Reviewing a nanobody against an Omp19 domain protein

This site asks a binder to cover greasy leucine and tryptophan side chains while also meeting the polar backbone and scattered charges of neighbouring loops. The target is an alkaline proteinase inhibitor/outer membrane lipoprotein Omp19 domain-containing protein, and the binder is a nanobody (VHH). All structures and binding effects here are computed, not measured.

Target sequence: MIHNGCTYRTIAWLLVTFMMFFGDLAMASSLKLADPSQLAGKWQATLIANGGSPESQASTVCTLVLHANQTLGEGAECLSAWLGEQTTGWFTEPDGLAITGPEGSKVLFFSQHRDGFYQSTLKSGLIITLQR

Starting binder: QVQLVESGGGLVQAGGSLRLSCVVSGSISRINNVGWYRQAPGKQRELVAAIIGGTIPIYVDSVKGRFTISKDNAKKTVYLQMNSLKPEDTADYFCNLLGVRRDVADVWGQGTQVTVSS

Here is the predicted structure of the unmutated complex.
Amino acid sequence: MIHNGCTYRTIAWLLVTFMMFFGDLAMASSLKLADPSQLAGKWQATLIANGGSPESQASTVCTLVLHANQTLGEGAECLSAWLGEQTTGWFTEPDGLAITGPEGSKVLFFSQHRDGFYQSTLKSGLIITLQR
Amino acid sequence: QVQLVESGGGLVQAGGSLRLSCVVSGSISRINNVGWYRQAPGKQRELVAAIIGGTIPIYVDSVKGRFTISKDNAKKTVYLQMNSLKPEDTADYFCNLLGVRRDVADVWGQGTQVTVSS
């Protein structure tokens, strides 16, 4: 009778520990990379230059389509022109998303600043934002 | 692979005008982003004006209203019209293609000297 109680306590302890591990796994799963389908769609891409004051700021926009299959659609040529480099694809990263060229190498990284808003600062000091 | 040749500099009195040219050659089909920079003696090279996104001009505050950037893709040439010149505009002027690739963004020409006398 006492031995059966110890066995039940051991089983109960393992079940509680297992639930805690499932809880941790669920929390870890919520922190994993965004699925491409979550970011796929139409984005407003804005190229921004700043001449030192708000009155000296200029910008231009393109619609950029991110396909769920991690290719770029509409606006890929516009983004390529802004960067001076061919852009064909994209993928998600924990803190943002990356744009890729035809050989799959990263061309540009966008940091997520908030939901639906990503930003990249180029070496030249130009800024590109993705917003929807 | 890309080469930049600036021209059109010279000596001019304050209040005068000059037009700079930058001829781009090599493996580039079109000029989309381009900037004019200047470097005064003992100072760092600084941006003066740019065309972004193929069409949108930008100017730093010190030249706004006096300078006009333009380009001709057929001639692969970028221009800087400089009006109402001041002695503080005296510098070497350079063009640059504003891209992310090193073989574009790191390429500079010899520049063209602008000297504005008072």
């Amino acid at each position: 009778m006492i031995h059966n109680g110890c066995t039940y306590r051991t089983i109960a302890w393992l079940l509680v520990t297992f639930m805690m591990f499932f809880g941790d796994l669920a929390m870890a799963s919520s922190l994993k990379l965004a699925d491409p389908s979550q970011l796929a769609g139409k984005w407003q891409a804005t190229l921004i230059a700043n001449g030192g004051s708000p009155e000296s700021q200029a910008s231009t926009v393109c619609t950029l389509v991110l396909h769920a299959n991690q290719t770029l659609g509409e606006g890929a040529e516009c983004l390529s022109a802004w960067l001076g480099e061919q852009t064909t694809g994209w993928f998600t990263e924990p803190d943002g998303l990356a744009i890729t060229g035809p050989e799959g190498s990263k061309v540009l990284f966008f940091s997520q600043h908030r939901d639906g808003f990503y930003q990249s600062t180029l070496k030249s000091g130009l800024i590109i934002t993705l917003q929807r | 692979q890309v080469q930049l040749v600036e021209s059109g500099g010279g000596l001019v009195q304050a209040g005068g005008s000059l037009r700079l040219s930058c001829v781009v050659s090599g493996s580039i089909s079109r000029i989309n982003n381009v900037g004019w920079y200047r470097q005064a003696p003992g100072k760092q090279r600084e941006l003066v004006a740019a065309i972004i996104g193929g069409t949108i001009p930008i100017y730093v505050d010190s030249v706004k209203g006096r300078f006009t950037i333009s380009k001709d893709n057929a001639k692969k040439t970028v221009y800087l019209q400089m009006n109402s010149l001041k002695p503080e505009d005296t510098a070497d002027y350079f063009c640059n293609l504003l891209g992310v690739r090193r073989d574009v963004a790191d390429v500079w020409g010899q520049g063209t000297q602008v000297t504005v006398s008072s």

Residues are numbered sequentially along each chain, not by an antibody scheme. Every swap is made in the binder, and each variant is built on and compared with the incumbent, the best design so far.

Variant 1. Gly53Ala changes a CDR2 residue that only grazes target Leu47, Thr60 and Trp82. Once it is introduced, the nanobody becomes a far tighter predicted binder and the new incumbent. Ala53 rests against target Ala81, and the pose shifts. Binder Asn33 takes over from Asn32 in hydrogen bonding to the Ala81 backbone, while binder Tyr37 gains packing and a hydrogen bond at target Ser124. The added methyl probably fills a small gap and reseats the binder.

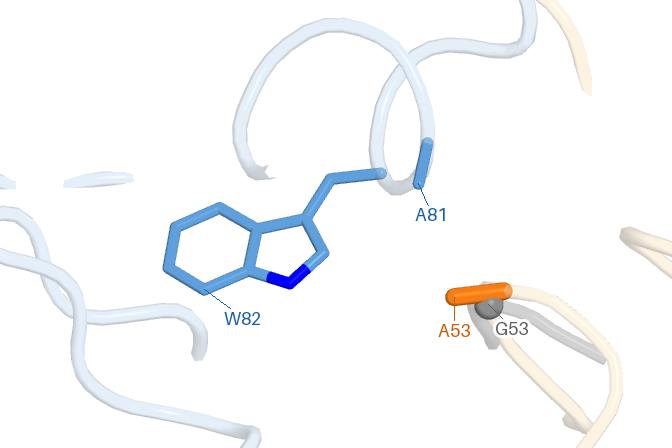
Gly53Ala near target Ala81 and Trp82, with the old binder laid onto the new pose, the old side chain gray, the new one orange and target residues blue. In every panel, a dashed line is a polar contact in that particular model; the discussion ignores those that don't recur across predictions.

Variant 2. Ile56Ser alters a CDR2 side chain that lies against target Ser59. Were the binder to take it on, the predicted result would be a large loss of binding. Ser56 makes no lasting contact, the pose moves, and the salt bridge from binder Arg101 to target Glu85 is among the losses. Serine seems too small and polar to brace the loop.

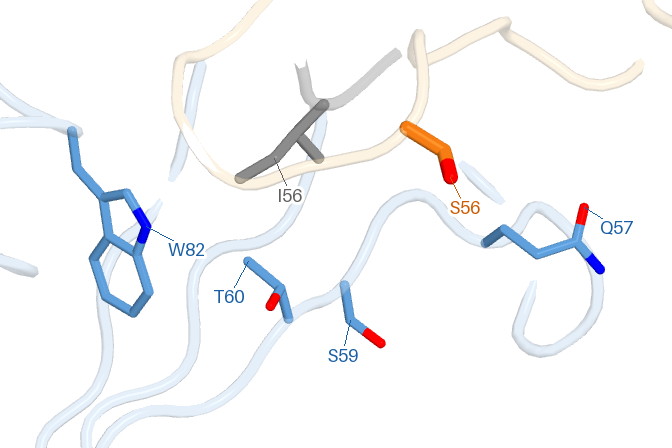
Ile56Ser beside target Gln57, Ser59, Thr60 and Trp82.

Variant 3. Ile58Phe replaces a CDR2 residue nestled against target Leu47, Ala49 and Leu126. Bearing this swap, the binder is predicted to bind much less strongly. No reliable pose emerges, so the cause is uncertain, but a rigid ring may not fit this hydrophobic patch.

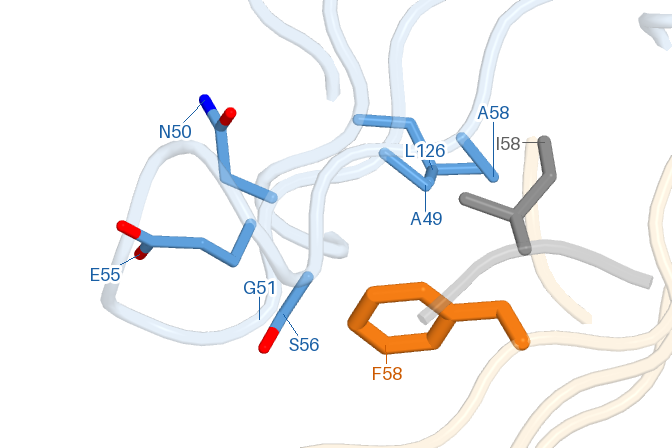
Ile58Phe with target Ala49, Asn50, Gly51, Glu55 and Leu126.

Variant 4. Leu98Lys changes a CDR3 residue that leans on target Ser124. As long as it is included, the binder is expected to fall far short of the incumbent. The complex cannot be placed with confidence. Burying a positive charge not far from target Lys123 is a plausible cost.

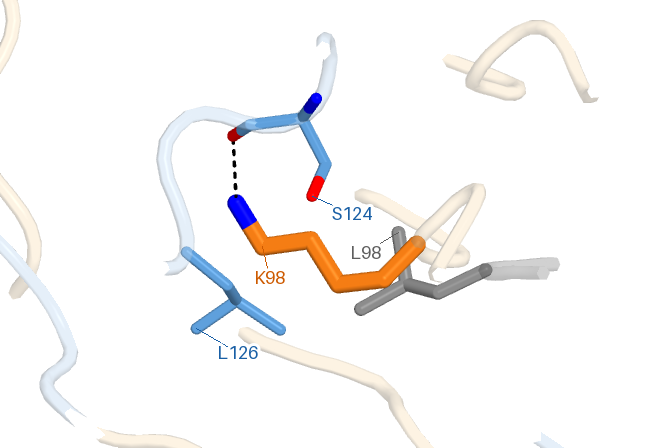
Leu98Lys near target Ser124 and Leu126.

Variant 5. Ala53Lys replaces the methyl that touches target Ala81. The prediction for this variant is that it binds far worse, again without a dependable pose. A space that suits alanine better than glycine probably cannot hold a long, charged chain.

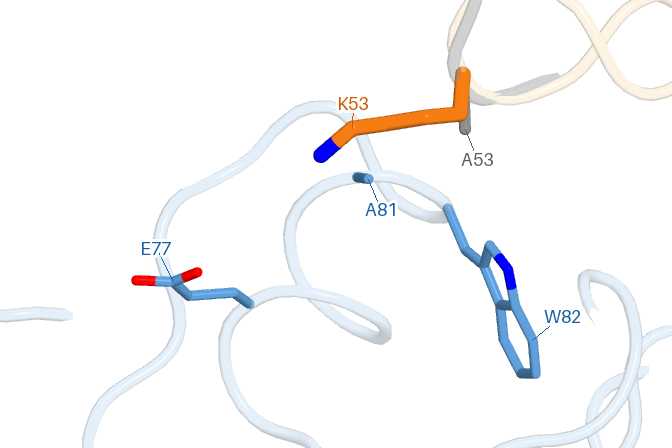
Ala53Lys laid onto the earlier design's pose, near target Glu77, Ala81 and Trp82.

Variant 6. Ile28Val trims a CDR1 residue with no consistent target contact. Following this swap, the binder is predicted to bind about as tightly as the incumbent, which stays. Val28 also stands clear of the target, so the missing carbon apparently matters little.

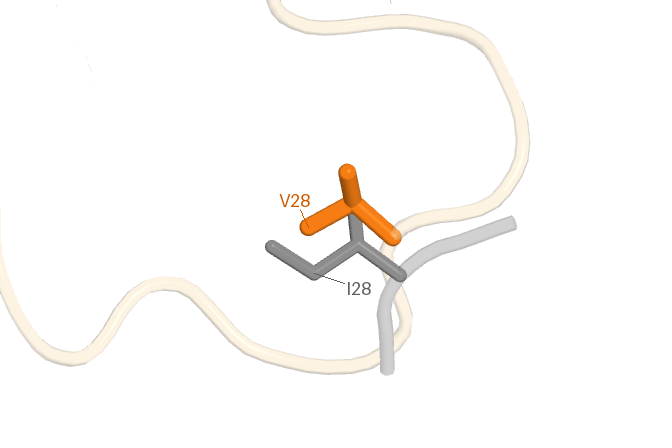
Ile28Val, with no target residue close enough to draw.

Variant 7. Ile58Leu rebranches the side chain that meets target Leu47, Ala49 and Leu126. With it introduced, the nanobody becomes a tighter predicted binder and takes over as incumbent. Of those partners, Leu58 keeps only Leu47. In the framework, the binder's own Leu47 moves from target Leu126 to Gly125, and its Val60 reaches target Gly51, while binder Leu98 leaves target Ser124. Leucine's shape may let the framework settle more comfortably.

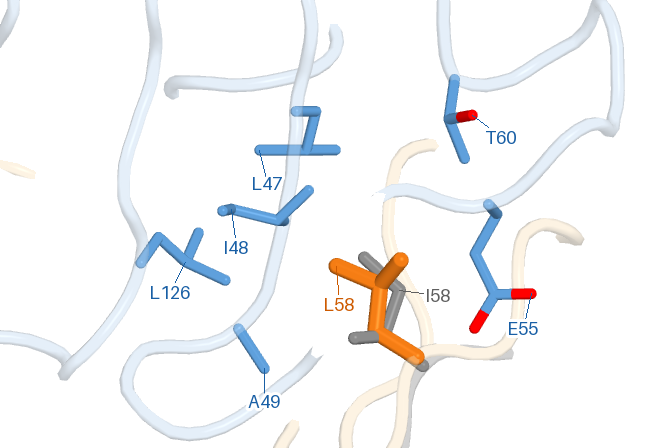
Ile58Leu among target Leu47, Ile48, Ala49 and Leu126.

Variant 8. Leu58Ala + Tyr59Leu changes two CDR2 residues, the first touching target Leu47 and the second skimming target Ala49 and Gly52. Were the binder to adopt both, predicted binding would drop steeply. There is no trustworthy pose. Lost hydrophobic bulk at 58 is a plausible cause, but the two swaps cannot be separated.

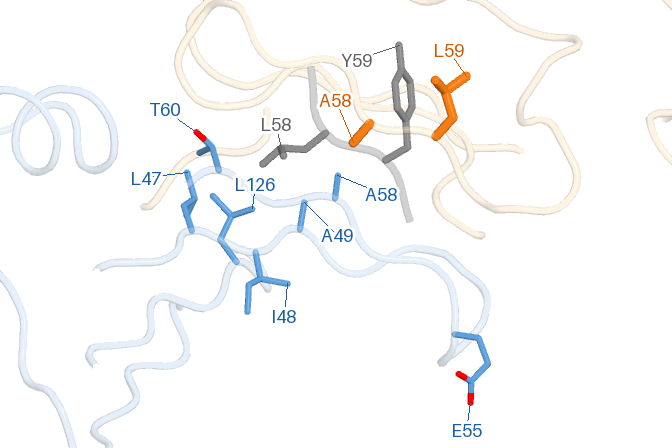
Leu58Ala + Tyr59Leu near target Leu47, Ile48, Ala49 and Glu55.

Variant 9. Asn33Val removes a CDR1 amide that hydrogen bonds to the backbone of target Ala81 and Trp82. Bearing it, the binder is modelled as binding far less strongly. Val33 only brushes those residues, the pose shifts, and binder Leu47, Ile56 and Leu58 each lose packing. Valine seems to give up the hydrogen bonds without reaching far enough to offer anything in return.

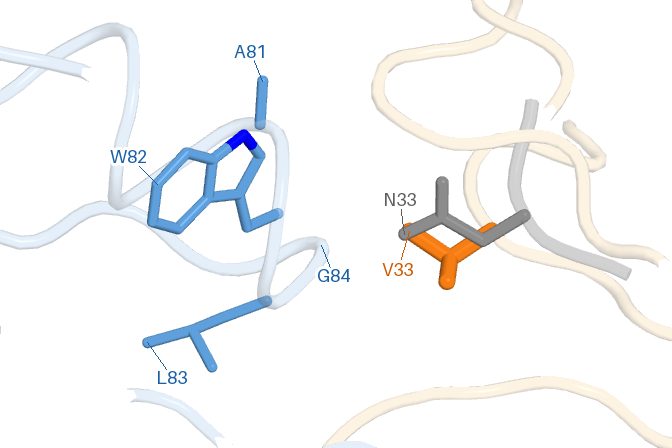
Asn33Val beside target Ala81, Trp82, Leu83 and Gly84.

Variant 10. Pro57Thr + Arg102Glu changes a CDR2 proline with no regular target contact and a CDR3 arginine close to the like charge of target Lys123. With both included, the binder is expected to outbind the incumbent, and it replaces it. Thr57 forms a backbone hydrogen bond to target Gln57, while Glu102 only just reaches Lys123. Binder Arg101 gains a backbone hydrogen bond to Lys123, and binder Leu98 and Val100 pack against target Ser124 and Leu122, respectively. Relieving the repulsion and freeing a backbone amide could each help, but neither swap is tested alone.

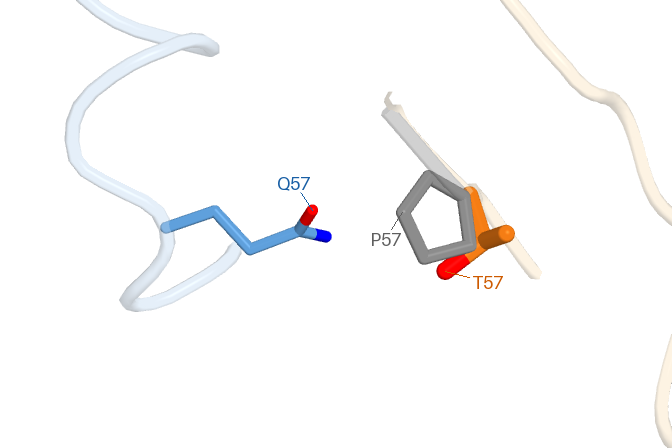
Pro57Thr next to target Gln57.

Variant 11. Thr57Lys replaces the residue whose backbone bonds to target Gln57. The computed verdict is that it binds about the same, so the incumbent stands. Lys57 loses that bond and only grazes target Glu55, which suggests the bond contributes little.

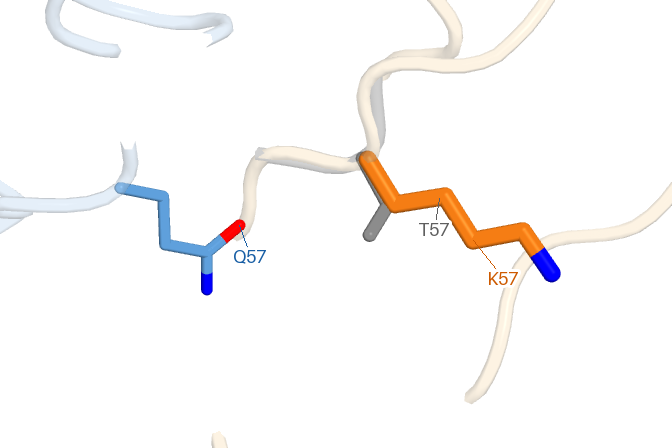
Thr57Lys next to target Gln57.

Variant 12. Ile52Phe enlarges a CDR2 residue set against target Leu47, Trp82 and Leu126. Following this swap, the binder is predicted to bind less tightly. Phe52 keeps all three partners, and some packing appears nearby. However, binder Asn33 loses its hydrogen bond to target Trp82, Ala53 leaves target Ala81, and Val100 leaves target Glu85. The ring may wedge those binder residues away.

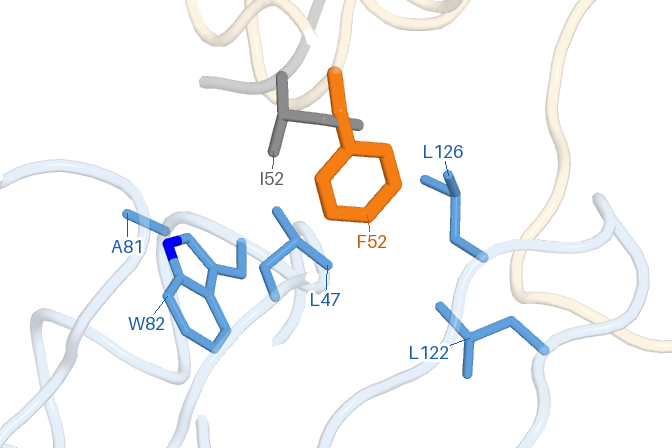
Ile52Phe among target Leu47, Ala81, Trp82, Leu122 and Leu126.

Variant 13. Asn33Phe replaces the amide that bonds to the backbone of target Trp82. Once it is in place, the nanobody is predicted to be neither a tighter nor a weaker binder, and the incumbent remains. Phe33 spreads over target Trp82, Leu83 and Gly84. Binder Tyr59 and Lys64 gain hydrogen bonds to target Glu55 and Ser53, but the Ala53 packing and two CDR3 backbone bonds to target Lys123 go. Unlike valine, the ring seems large enough to repay the lost hydrogen bond with packing.

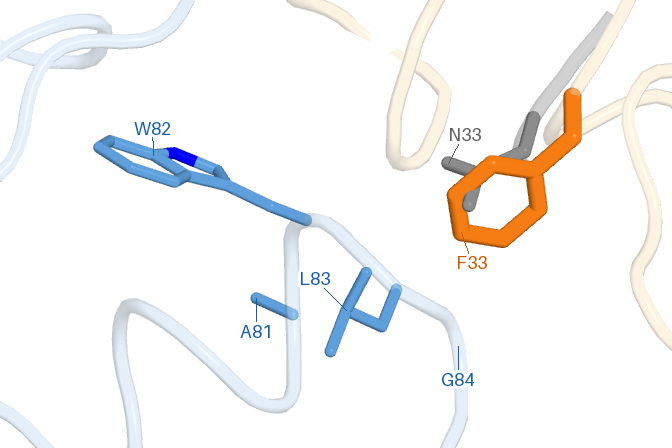
Asn33Phe beside target Ala81, Trp82, Leu83 and Gly84.

Variant 14. Thr57Val removes the hydroxyl from the residue that pairs through its backbone with target Gln57. Were the binder to take it on, the predicted result would be essentially no change, and the incumbent is kept. Val57 has no persistent target contact. As with lysine, the bond to Gln57 appears dispensable.

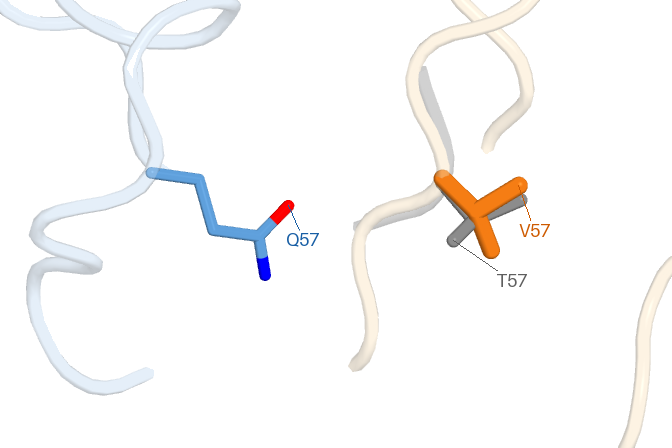
Thr57Val next to target Gln57.

Variant 15. Asn33Phe + Ile52Val changes the hydrogen-bond partner of target Trp82 and the side chain lying against target Leu47, Trp82 and Leu126. Bearing both, the binder is predicted to bind more strongly and becomes the incumbent. Phe33 covers target Leu83 and Gly84, and Val52 keeps all three partners. Binder Ile56, Leu58 and Tyr59 gain contacts with target Leu47, Ile48 and Glu55, respectively, although the CDR3 backbone bonds to Lys123 go. Since Asn33Phe alone is neutral, the gain points to Val52, by itself or with the ring. The smaller residue may ease crowding, as binder Ala53 now stays on target Ala81.

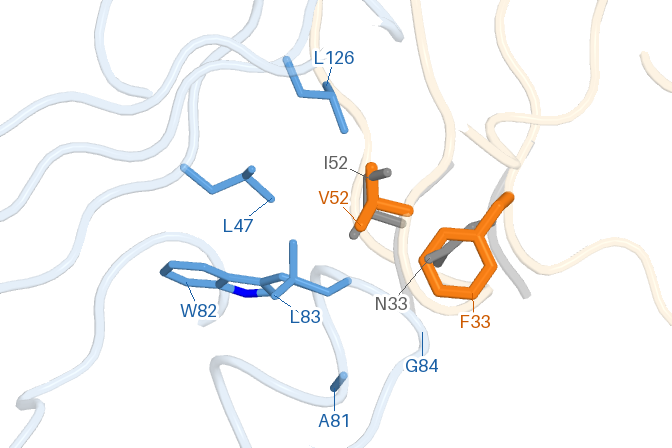
Asn33Phe + Ile52Val near target Leu47, Trp82, Leu83, Gly84 and Leu126.

The best design carries Asn33Phe + Ile52Val + Gly53Ala + Pro57Thr + Ile58Leu + Arg102Glu. It has a confidently modelled interface and is predicted to bind far better than the start.

Final binder: QVQLVESGGGLVQAGGSLRLSCVVSGSISRINFVGWYRQAPGKQRELVAAIVAGTITLYVDSVKGRFTISKDNAKKTVYLQMNSLKPEDTADYFCNLLGVREDVADVWGQGTQVTVSS

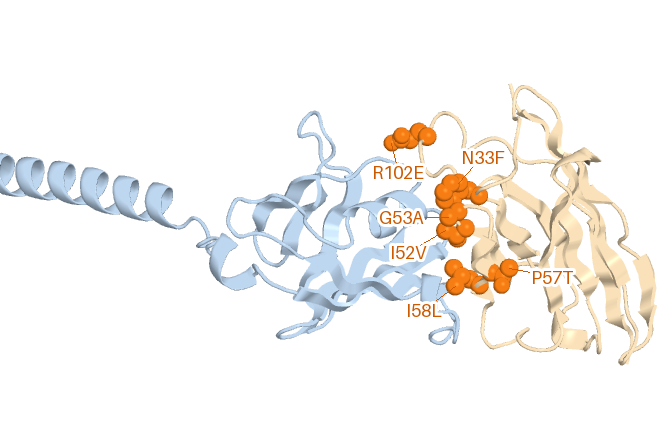
The whole final complex, with the target pale blue, the binder pale orange and side chains that differ from the start as orange spheres.

The predictions favor closely fitted aliphatic side chains in CDR2: valine at 52 against target Leu47, Trp82 and Leu126, alanine at 53 against Ala81, isoleucine at 56 against Leu47 and Ser59, and leucine at 58 against Leu47 and Ile48. Binder position 33 works with a hydrogen-bonding asparagine or a broadly packing phenylalanine, and the best design pairs the latter with Val52. Binder Leu98 is worth keeping against target Ser124, whereas positions 28 and 57 look tolerant.

Around this core, the model places salt bridges from binder Lys64, Arg101 and Asp106 to target Glu55, Glu85 and Lys123, and hydrogen bonds from binder Tyr37 and Asp61 to target Ser124 and Ser53, although no variant tests these residues directly. The predictions argue against phenylalanine at 52 or 58, lysine at 53 or 98, serine at 56, valine at 33 and the Leu58Ala + Tyr59Leu pair. More tentatively, they favor keeping positive charge at binder position 102 away from target Lys123.